# Mutating a minibinder against A7UA95

The target is the protein with UniProt accession A7UA95.

Target sequence: ASLSLLSISDLVPDLQFIFFWMSNAIEILYFIQQKSPAYMQTIELMDDKAGSKESLLSATISANEEAMTILEEVIMYTFQQCVYYITKTLYVVLPGLLDCNPFGTEPSSEQCRRAAGVCVCAVCVMPEAVRRVVSVFQTTSDLLQQYQVHSEIQSQMFAYLFFFTNVSLFNQLIDKGPARGWFQRSRVLQIQASVKILLDWAKGAGHNHLAQKFFAKFCSTVTILASPPQQLSQMSWKALCAEHPSLKPVQLHRILTQYQLMAELGPLPIWQPSSEDEAYIYRTVDLLESFENH

Starting binder: SMTYYVIIRTDNPEDLERIAERLRELAREMGLRVEEVVRTGDTLIVYIKGTPEQVERFRREVEEWLKSQGIDARVVVLEV

Predicted complex (target, then binder):
Amino acid sequence: ASLSLLSISDLVPDLQFIFFWMSNAIEILYFIQQKSPAYMQTIELMDDKAGSKESLLSATISANEEAMTILEEVIMYTFQQCVYYITKTLYVVLPGLLDCNPFGTEPSSEQCRRAAGVCVCAVCVMPEAVRRVVSVFQTTSDLLQQYQVHSEIQSQMFAYLFFFTNVSLFNQLIDKGPARGWFQRSRVLQIQASVKILLDWAKGAGHNHLAQKFFAKFCSTVTILASPPQQLSQMSWKALCAEHPSLKPVQLHRILTQYQLMAELGPLPIWQPSSEDEAYIYRTVDLLESFENH
Amino acid sequence: SMTYYVIIRTDNPEDLERIAERLRELAREMGLRVEEVVRTGDTLIVYIKGTPEQVERFRREVEEWLKSQGIDARVVVLEV
């Protein structure tokens, strides 16, 4: 109920606290891992006058193992809390990408002034709906950099955020698209342009590979839907599967069905599923994606 | 060869048909592949394939033509 009132900026103080402790735990864990062999080596070189060398070694190993276990739990817990806060915000703002018009957004008068009757803007002004989504990703990036969170953890966080974005947009499009008119030709092109803005952010932020991997299903869906009818009608079912391996047969079938309705095309023999896929196009349990990752 | 949207928005939607005819003509003259022209409201979206140099030249020619016709329009090019 209160999720619609939260913005990422309202969550920054809580995220700062969580990132602070996550970063500290990571740094301590890394220190133990890097220095433990040298310390163990120092113990091995000690003069064993009272026979205590073996006892000290055993106690050090036990203490290190216990400390690393605790730190790993802290890291996991703080990571999960960050993701929880961020995805609650992201869930609220993502649907706007499907309804906005990136082609119709007027730039501010300062950035794109009309001169001699033609306004030329080298950079398309970001629609508010897209800005809200990008702001979540950008704020997350800024906080991770501010607290110098280890790059592997940053990558895992963005991988999950792209996965979450993928599932949320795909499910909304498939489930609500017919009623909302989101499969109409001009709307599909607008959605593609909005997605391009987010993908450009990901590329500029150094996360292109994560977006390509974890945002693949929605991007493939939009790519198919945006394809001109003359081009798409020449691609066989097998060719489409090969081009878009992220799509399950039931999902590809549904996308092509919506495309046929929008383009006013009859059934095309070239789009008949392969024999091995034919049974799978009716598996409605596989139509929508789960937010739960293995 | 890359895919681009050339988006043209005008204050006078009645000009869009004339703009679309010119865009198709100009693209043909320049050897650009126009995959689709989509009209919605006051906006024309042209889905074309070409080299970046061809598309930049196309954009400039469109802007010059719009200026010569006194058409008040905004032109944006996006790579897809």

All structures and binding outcomes here are computer predictions, not measurements.

## The binder's sheet against target Phe103 and Leu189

Mutant 1 changes binder Tyr5 to Val, Arg33 to Tyr and Thr43 to Met. In the starting design, our first reference, Tyr5 contacts target Leu189 and hydrogen-bonds to Gln192 (all residues numbered above 100 are the target's). Thr43 grazes Phe103, and Arg33 has no consistent partner. The prediction: probably a worse binder. Its placement is uncertain, so contacts cannot explain the drop. The reference stays.

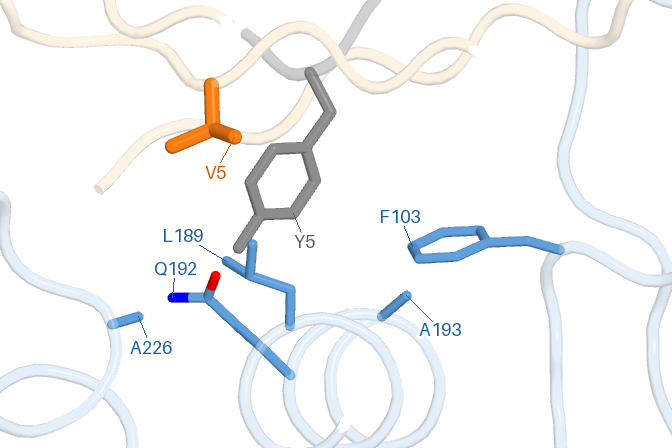
Binder Tyr5 to Val near target Leu189 and Gln192, with the old side chain gray, the new one orange and target residues blue. The close-ups each come from a single predicted structure, whose polar contacts are dashed; the text follows the consensus of the predictions, so the two can differ.

Mutant 2 changes Val38 to Ile, Thr40 to Glu and Ile45 to Tyr. Val38 touches Ser186 and Leu189, Thr40 touches Ser186, and Ile45 lies against Phe103 and Leu189. The variant shows improved predicted binding and becomes the reference. Tyr45 keeps both hydrophobic partners, reaches Ser186 and hydrogen-bonds to Gln190. Glu40 hydrogen-bonds to Ser186, while Ile38 makes only light contact. Tyrosine's ring and hydroxyl plausibly suit this partly polar patch, though no mutation is isolated.

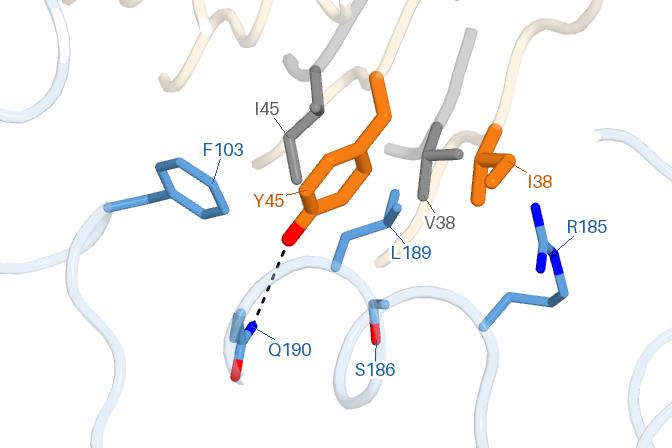
Ile45 to Tyr and Val38 to Ile, with target Phe103, Ser186, Leu189 and Gln190.

Mutant 3 changes Ile7 to Phe and Tyr45 to Leu. Both old residues contact Phe103, and Tyr45 supplies the Gln190 bond. According to the prediction, the pair makes the binder far worse at holding the target, and it is dropped. No reliable arrangement emerges. Leucine lacks the hydroxyl, and Phe7 may crowd Phe103.

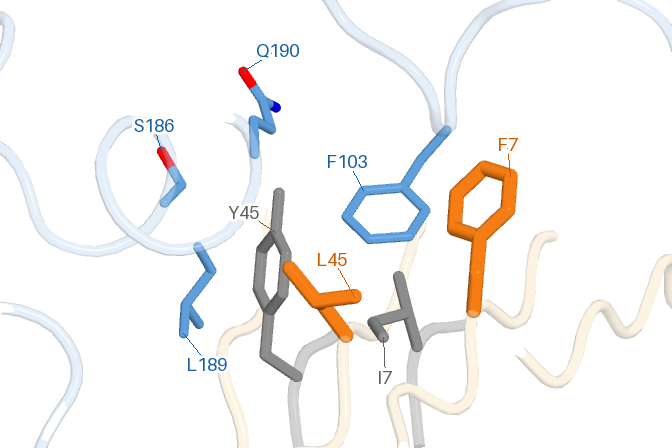
Tyr45 to Leu and Ile7 to Phe, with target Phe103, Leu189 and Gln190.

Mutant 4 changes Tyr5 to Ala, Glu40 to Gln and Val76 to Gln. Tyr5 currently touches Leu189 and hydrogen-bonds to Arg185 and the Ala226 backbone. Glu40 bonds to Ser186, and Val76 brushes Phe103 and Val123. Adding these mutations is expected to make binding much weaker, so the reference stands. The binder's position is unresolved, but removing a ring and putting a polar group beside Phe103 could both cost hydrophobic contact.

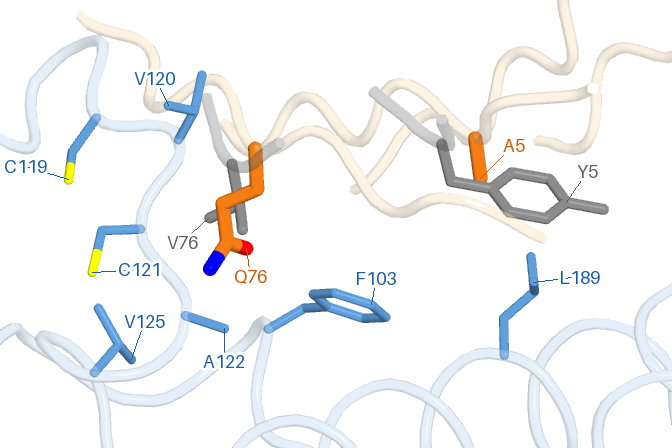
Val76 to Gln and Tyr5 to Ala, with target Phe103, Cys121 and Leu189.

Mutant 5 changes Tyr45 to Leu and Lys49 to Glu. Tyr45 spans Phe103, Ser186, Leu189 and Gln190, whereas Lys49 just reaches Gln231. Our calculations indicate that the pair disfavors complex formation, and it is discarded. There is no dependable structure, but Leu45, shared with mutant 3, is the likelier cause.

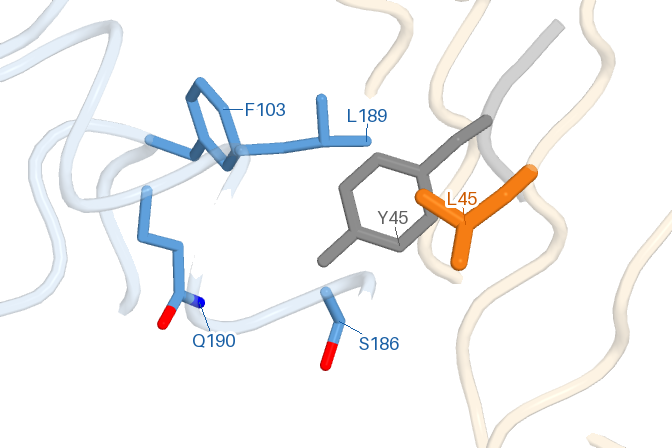
Tyr45 to Leu, with target Phe103, Ser186, Leu189 and Gln190.

## Around target Phe103 and its loop

Mutant 6 changes Thr43 to Tyr, Tyr47 to Ile and Arg74 to Thr. Thr43 has no lasting contact, and Tyr47 touches Pro228 and hydrogen-bonds to Gln231. Arg74 bonds to the Thr105 backbone and lies along Glu106 and Pro107. The prediction: probably a far better binder, and the new reference. Tyr43 hydrogen-bonds to Asn101 and rests on Phe103, Ile47 meets Leu189, and Thr74 skims Cys119. Binder Leu78 also gains Phe103 and Cys124. Fuller burial of Phe103 and Leu189 may outweigh the lost bonds.

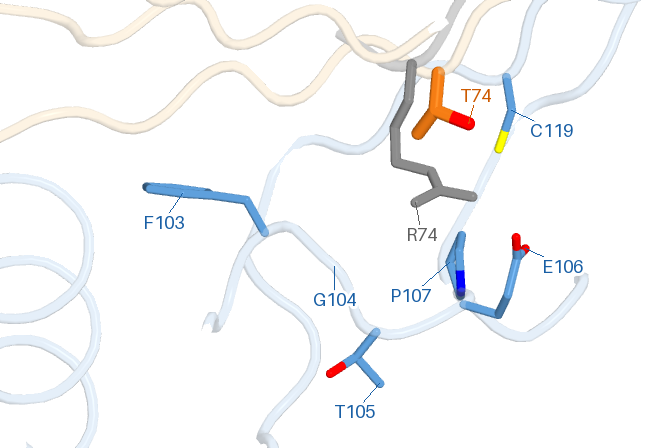
Arg74 to Thr, with target Thr105, Glu106, Pro107 and Cys119.

Mutant 7 changes Leu78 to Phe, at a position touching Phe103, Cys124, Ala193 and Lys196. The variant shows essentially unchanged predicted binding and is not kept. The ring retains these partners except Cys124, while binder Tyr43 loses Phe103. Either hydrophobic side chain seems to serve.

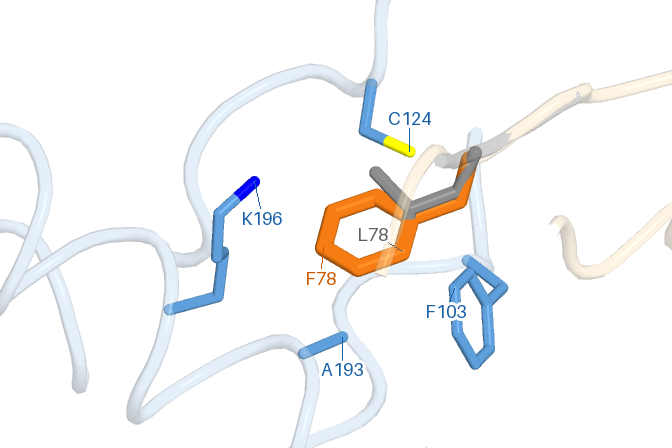
Leu78 to Phe, with target Phe103, Cys124, Ala193 and Lys196.

Mutant 8 changes Ile7, which sits against Phe103, to Val. According to the prediction, this makes the binder better at holding the target, and it becomes the reference. Val7 keeps Phe103 and binder Val76 now joins it, although some contacts lapse, including Arg9's salt bridge to Glu106. A smaller side chain may let Phe103 settle closer to the sheet.

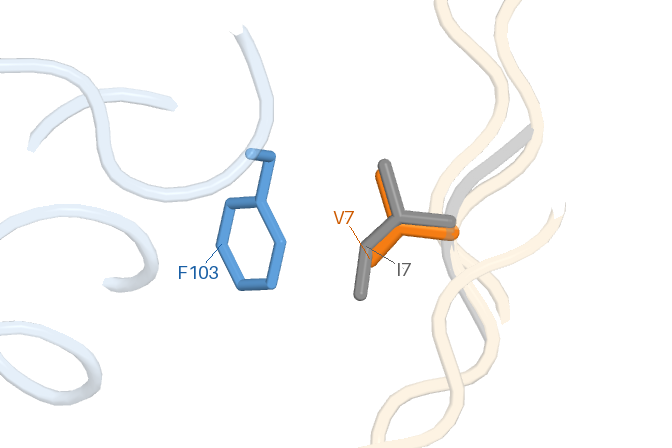
Ile7 to Val beside target Phe103.

Mutant 9 changes Tyr5 to Ser, Asp72 to Ser and Val80 to His. Tyr5 touches Leu189 and bonds to Gln192, Asp72 grazes Gly117, and Val80 contacts Gln192. Adding these should leave predicted binding about the same, so the reference stays. Ser5 and His80 make only glancing contacts, but Ser72 hydrogen-bonds to Arg114 and the Gly117 backbone, and the Arg9 salt bridge returns. Polar gains may offset the lost packing.

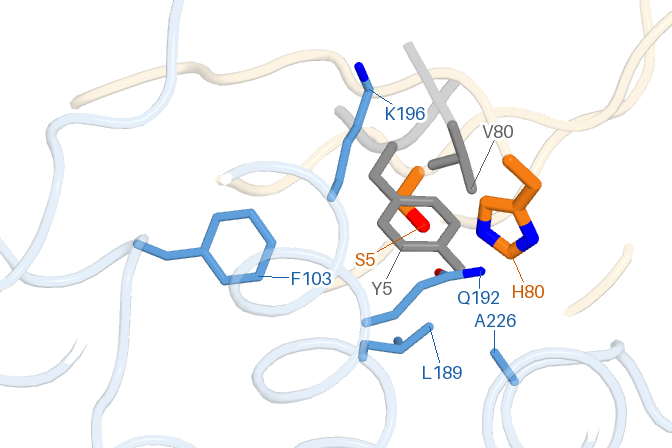
Tyr5 to Ser and Val80 to His, with target Leu189, Gln192 and Ala226.

Mutant 10 changes Tyr45 to Ala, Ala73 to His, Leu78 to Met and Val80 to Asp. Tyr45 bridges Phe103 and Gln190, Ala73 brushes Val118 and Cys119, Leu78 touches Phe103 and Ala193, and Val80 meets Gln192. Our calculations indicate that the set strongly disfavors complex formation, and it is dropped. The binder shifts. Met78 stays engaged, but Ala45 and Asp80 scarcely reach the target, and His73 has no stable partner. Emptying the Tyr45 site is one plausible cause.

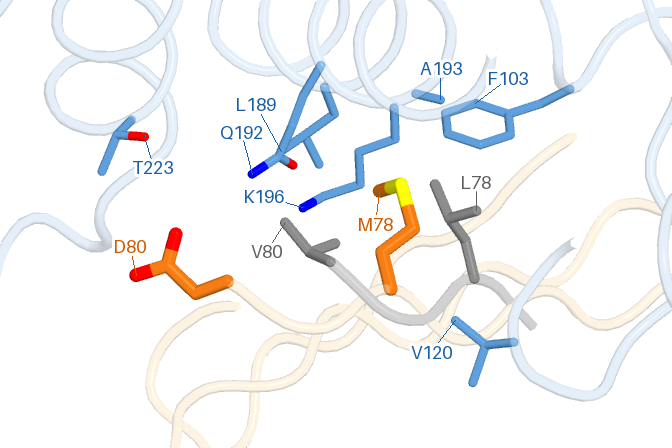
Leu78 to Met and Val80 to Asp, with target Phe103, Gln192, Ala193 and Lys196.

Mutant 11 changes Ile47 to Val, Lys49 to Thr, Thr74 to Arg and Leu78 to Phe. Ile47 lightly touches Leu189 and Pro228, as Lys49 does Gln231 and Thr74 does Cys119. Leu78 rests on Phe103 and Ala193. The prediction: probably a slightly better binder, adopted as the reference. Val47 and Thr49 remain peripheral. Arg74 bonds to the Phe103 and Thr105 backbones and forms a salt bridge with Glu106, while Phe78 adds Cys124, Lys196 and Ile197. Phe78 alone is neutral in mutant 7, so the gain may depend on the combination.

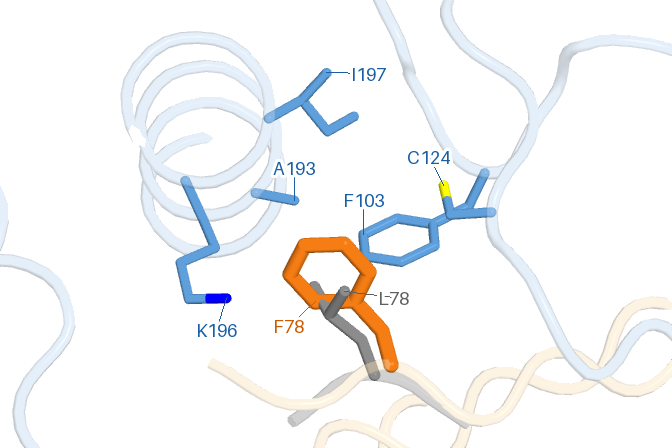
Leu78 to Phe, with target Phe103, Cys124, Ala193, Lys196 and Ile197.

## The target's Val118 strand and Ser186 helix

Mutant 12 changes Leu66, a helix residue touching Val118, to Tyr. The variant shows roughly unchanged computed binding and is not kept. Tyr66 finds no regular partner, and the binder shifts, losing backbone bonds to Cys119 while Tyr43 regains its bond to Asn101. The contacts do not clearly explain why this costs so little.

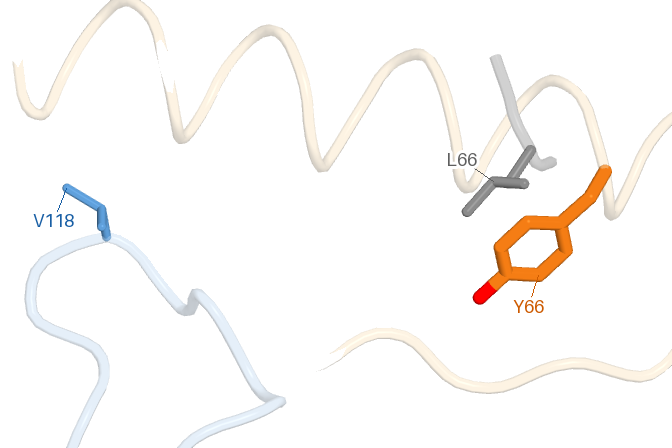
Leu66 to Tyr beside target Val118.

Mutant 13 changes Glu40 to Thr and Val47 to Ile. Glu40 hydrogen-bonds to Ser186, and Val47 skims Leu189 and Pro228. According to the prediction, the binder is no better or worse at holding the target, so the reference stands. Thr40 loses the bond, Ile47 sits more fully on Leu189, and Tyr43 bonds to Asn101. These effects may cancel.

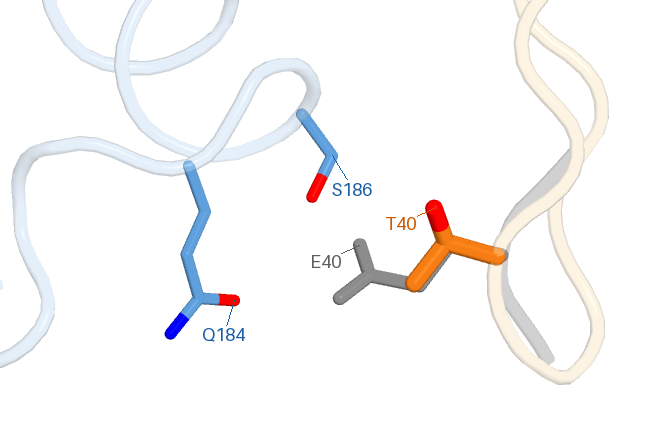
Glu40 to Thr, with target Gln184 and Ser186.

Mutant 14 changes Val7 to Met, Glu36 to Leu and Tyr45 to Trp. Val7 touches Phe103, Glu36 pairs with Arg185 beside Pro228 and Pro229, and Tyr45 bonds to Gln190. Adding these is expected to make binding much weaker, and they are discarded. All three new residues contact the target, but Leu36 cannot form the salt bridge and Trp45 meets Gln190 without a hydrogen bond. Tyr43 also loses Phe103. Lost polar pairing and crowding may both contribute.

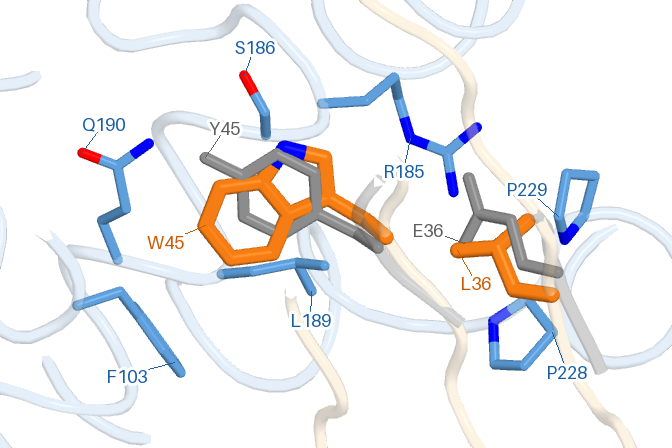
Tyr45 to Trp and Glu36 to Leu, with target Phe103, Arg185, Gln190 and Pro229.

Mutant 15 changes Val47 to Ile, Arg59 to Glu and Lys67 to Glu. Val47 grazes Leu189 and Pro228, Arg59 touches Val120 near the like-charged Arg113, and Lys67 rests on Val118. Our calculations indicate that the set is about neutral toward complex formation, and it is not kept. Ile47 contacts Leu189, Glu59 brushes Ala122, and Glu67 keeps Val118 while forming a salt bridge with Arg113. That bridge may be too exposed to water to add much.

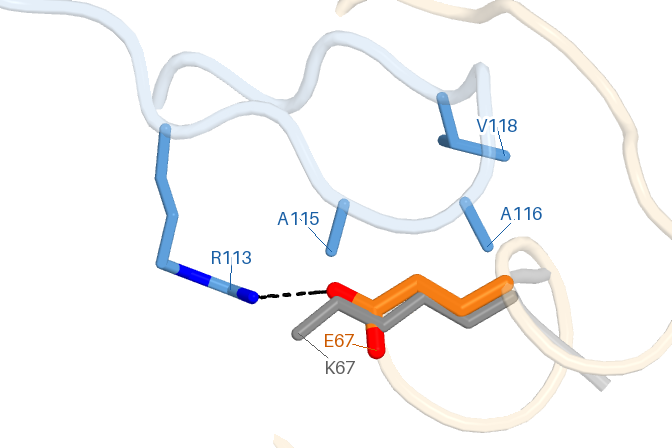
Lys67 to Glu, with target Arg113 and Val118.

## The whole interface

Mutant 11 is the best design, with a confidently modelled interface and far better predicted binding than the start. It carries Val7, Ile38, Glu40, Tyr43, Tyr45, Val47, Thr49 and Phe78, with Arg74 restored.

Final binder: SMTYYVVIRTDNPEDLERIAERLRELAREMGLRVEEVIREGDYLYVVITGTPEQVERFRREVEEWLKSQGIDARVVVFEV

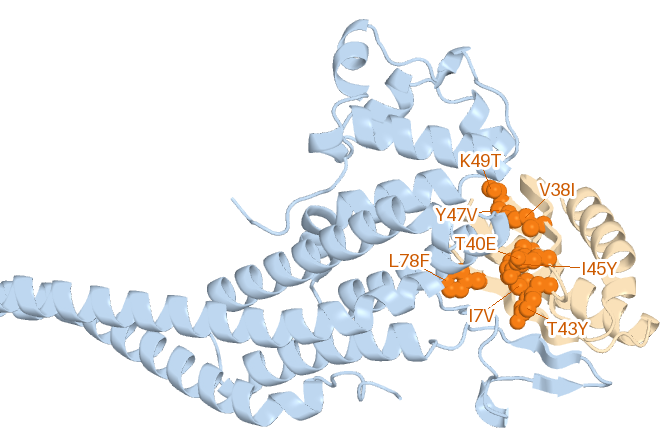
The final complex, with the target pale blue, the binder pale orange and side chains that differ from the start as orange spheres.

The predictions favor a hydrophobic sheet face covering target Phe103 and Leu189. That means compact valine at binder position 7, leucine or phenylalanine at 78, valine or isoleucine at 47, and tyrosines at 43 and 45, the latter bonding to Gln190. Only Val7's benefit is shown in isolation.

Around this core, the favored design pairs the backbone of binder residues 73 and 75 with the target's Cys119 strand. It also matches charges: Glu36 with Arg185, Glu63 with Arg113, Asp72 with Arg114, and Arg74 with Glu106. Positions 40, 59, 66 and 67 appear more tolerant.

The predictions argue against replacing Tyr45, enlarging residue 7, or placing a polar side chain at 76 beside Phe103, though each warning comes from combined mutations.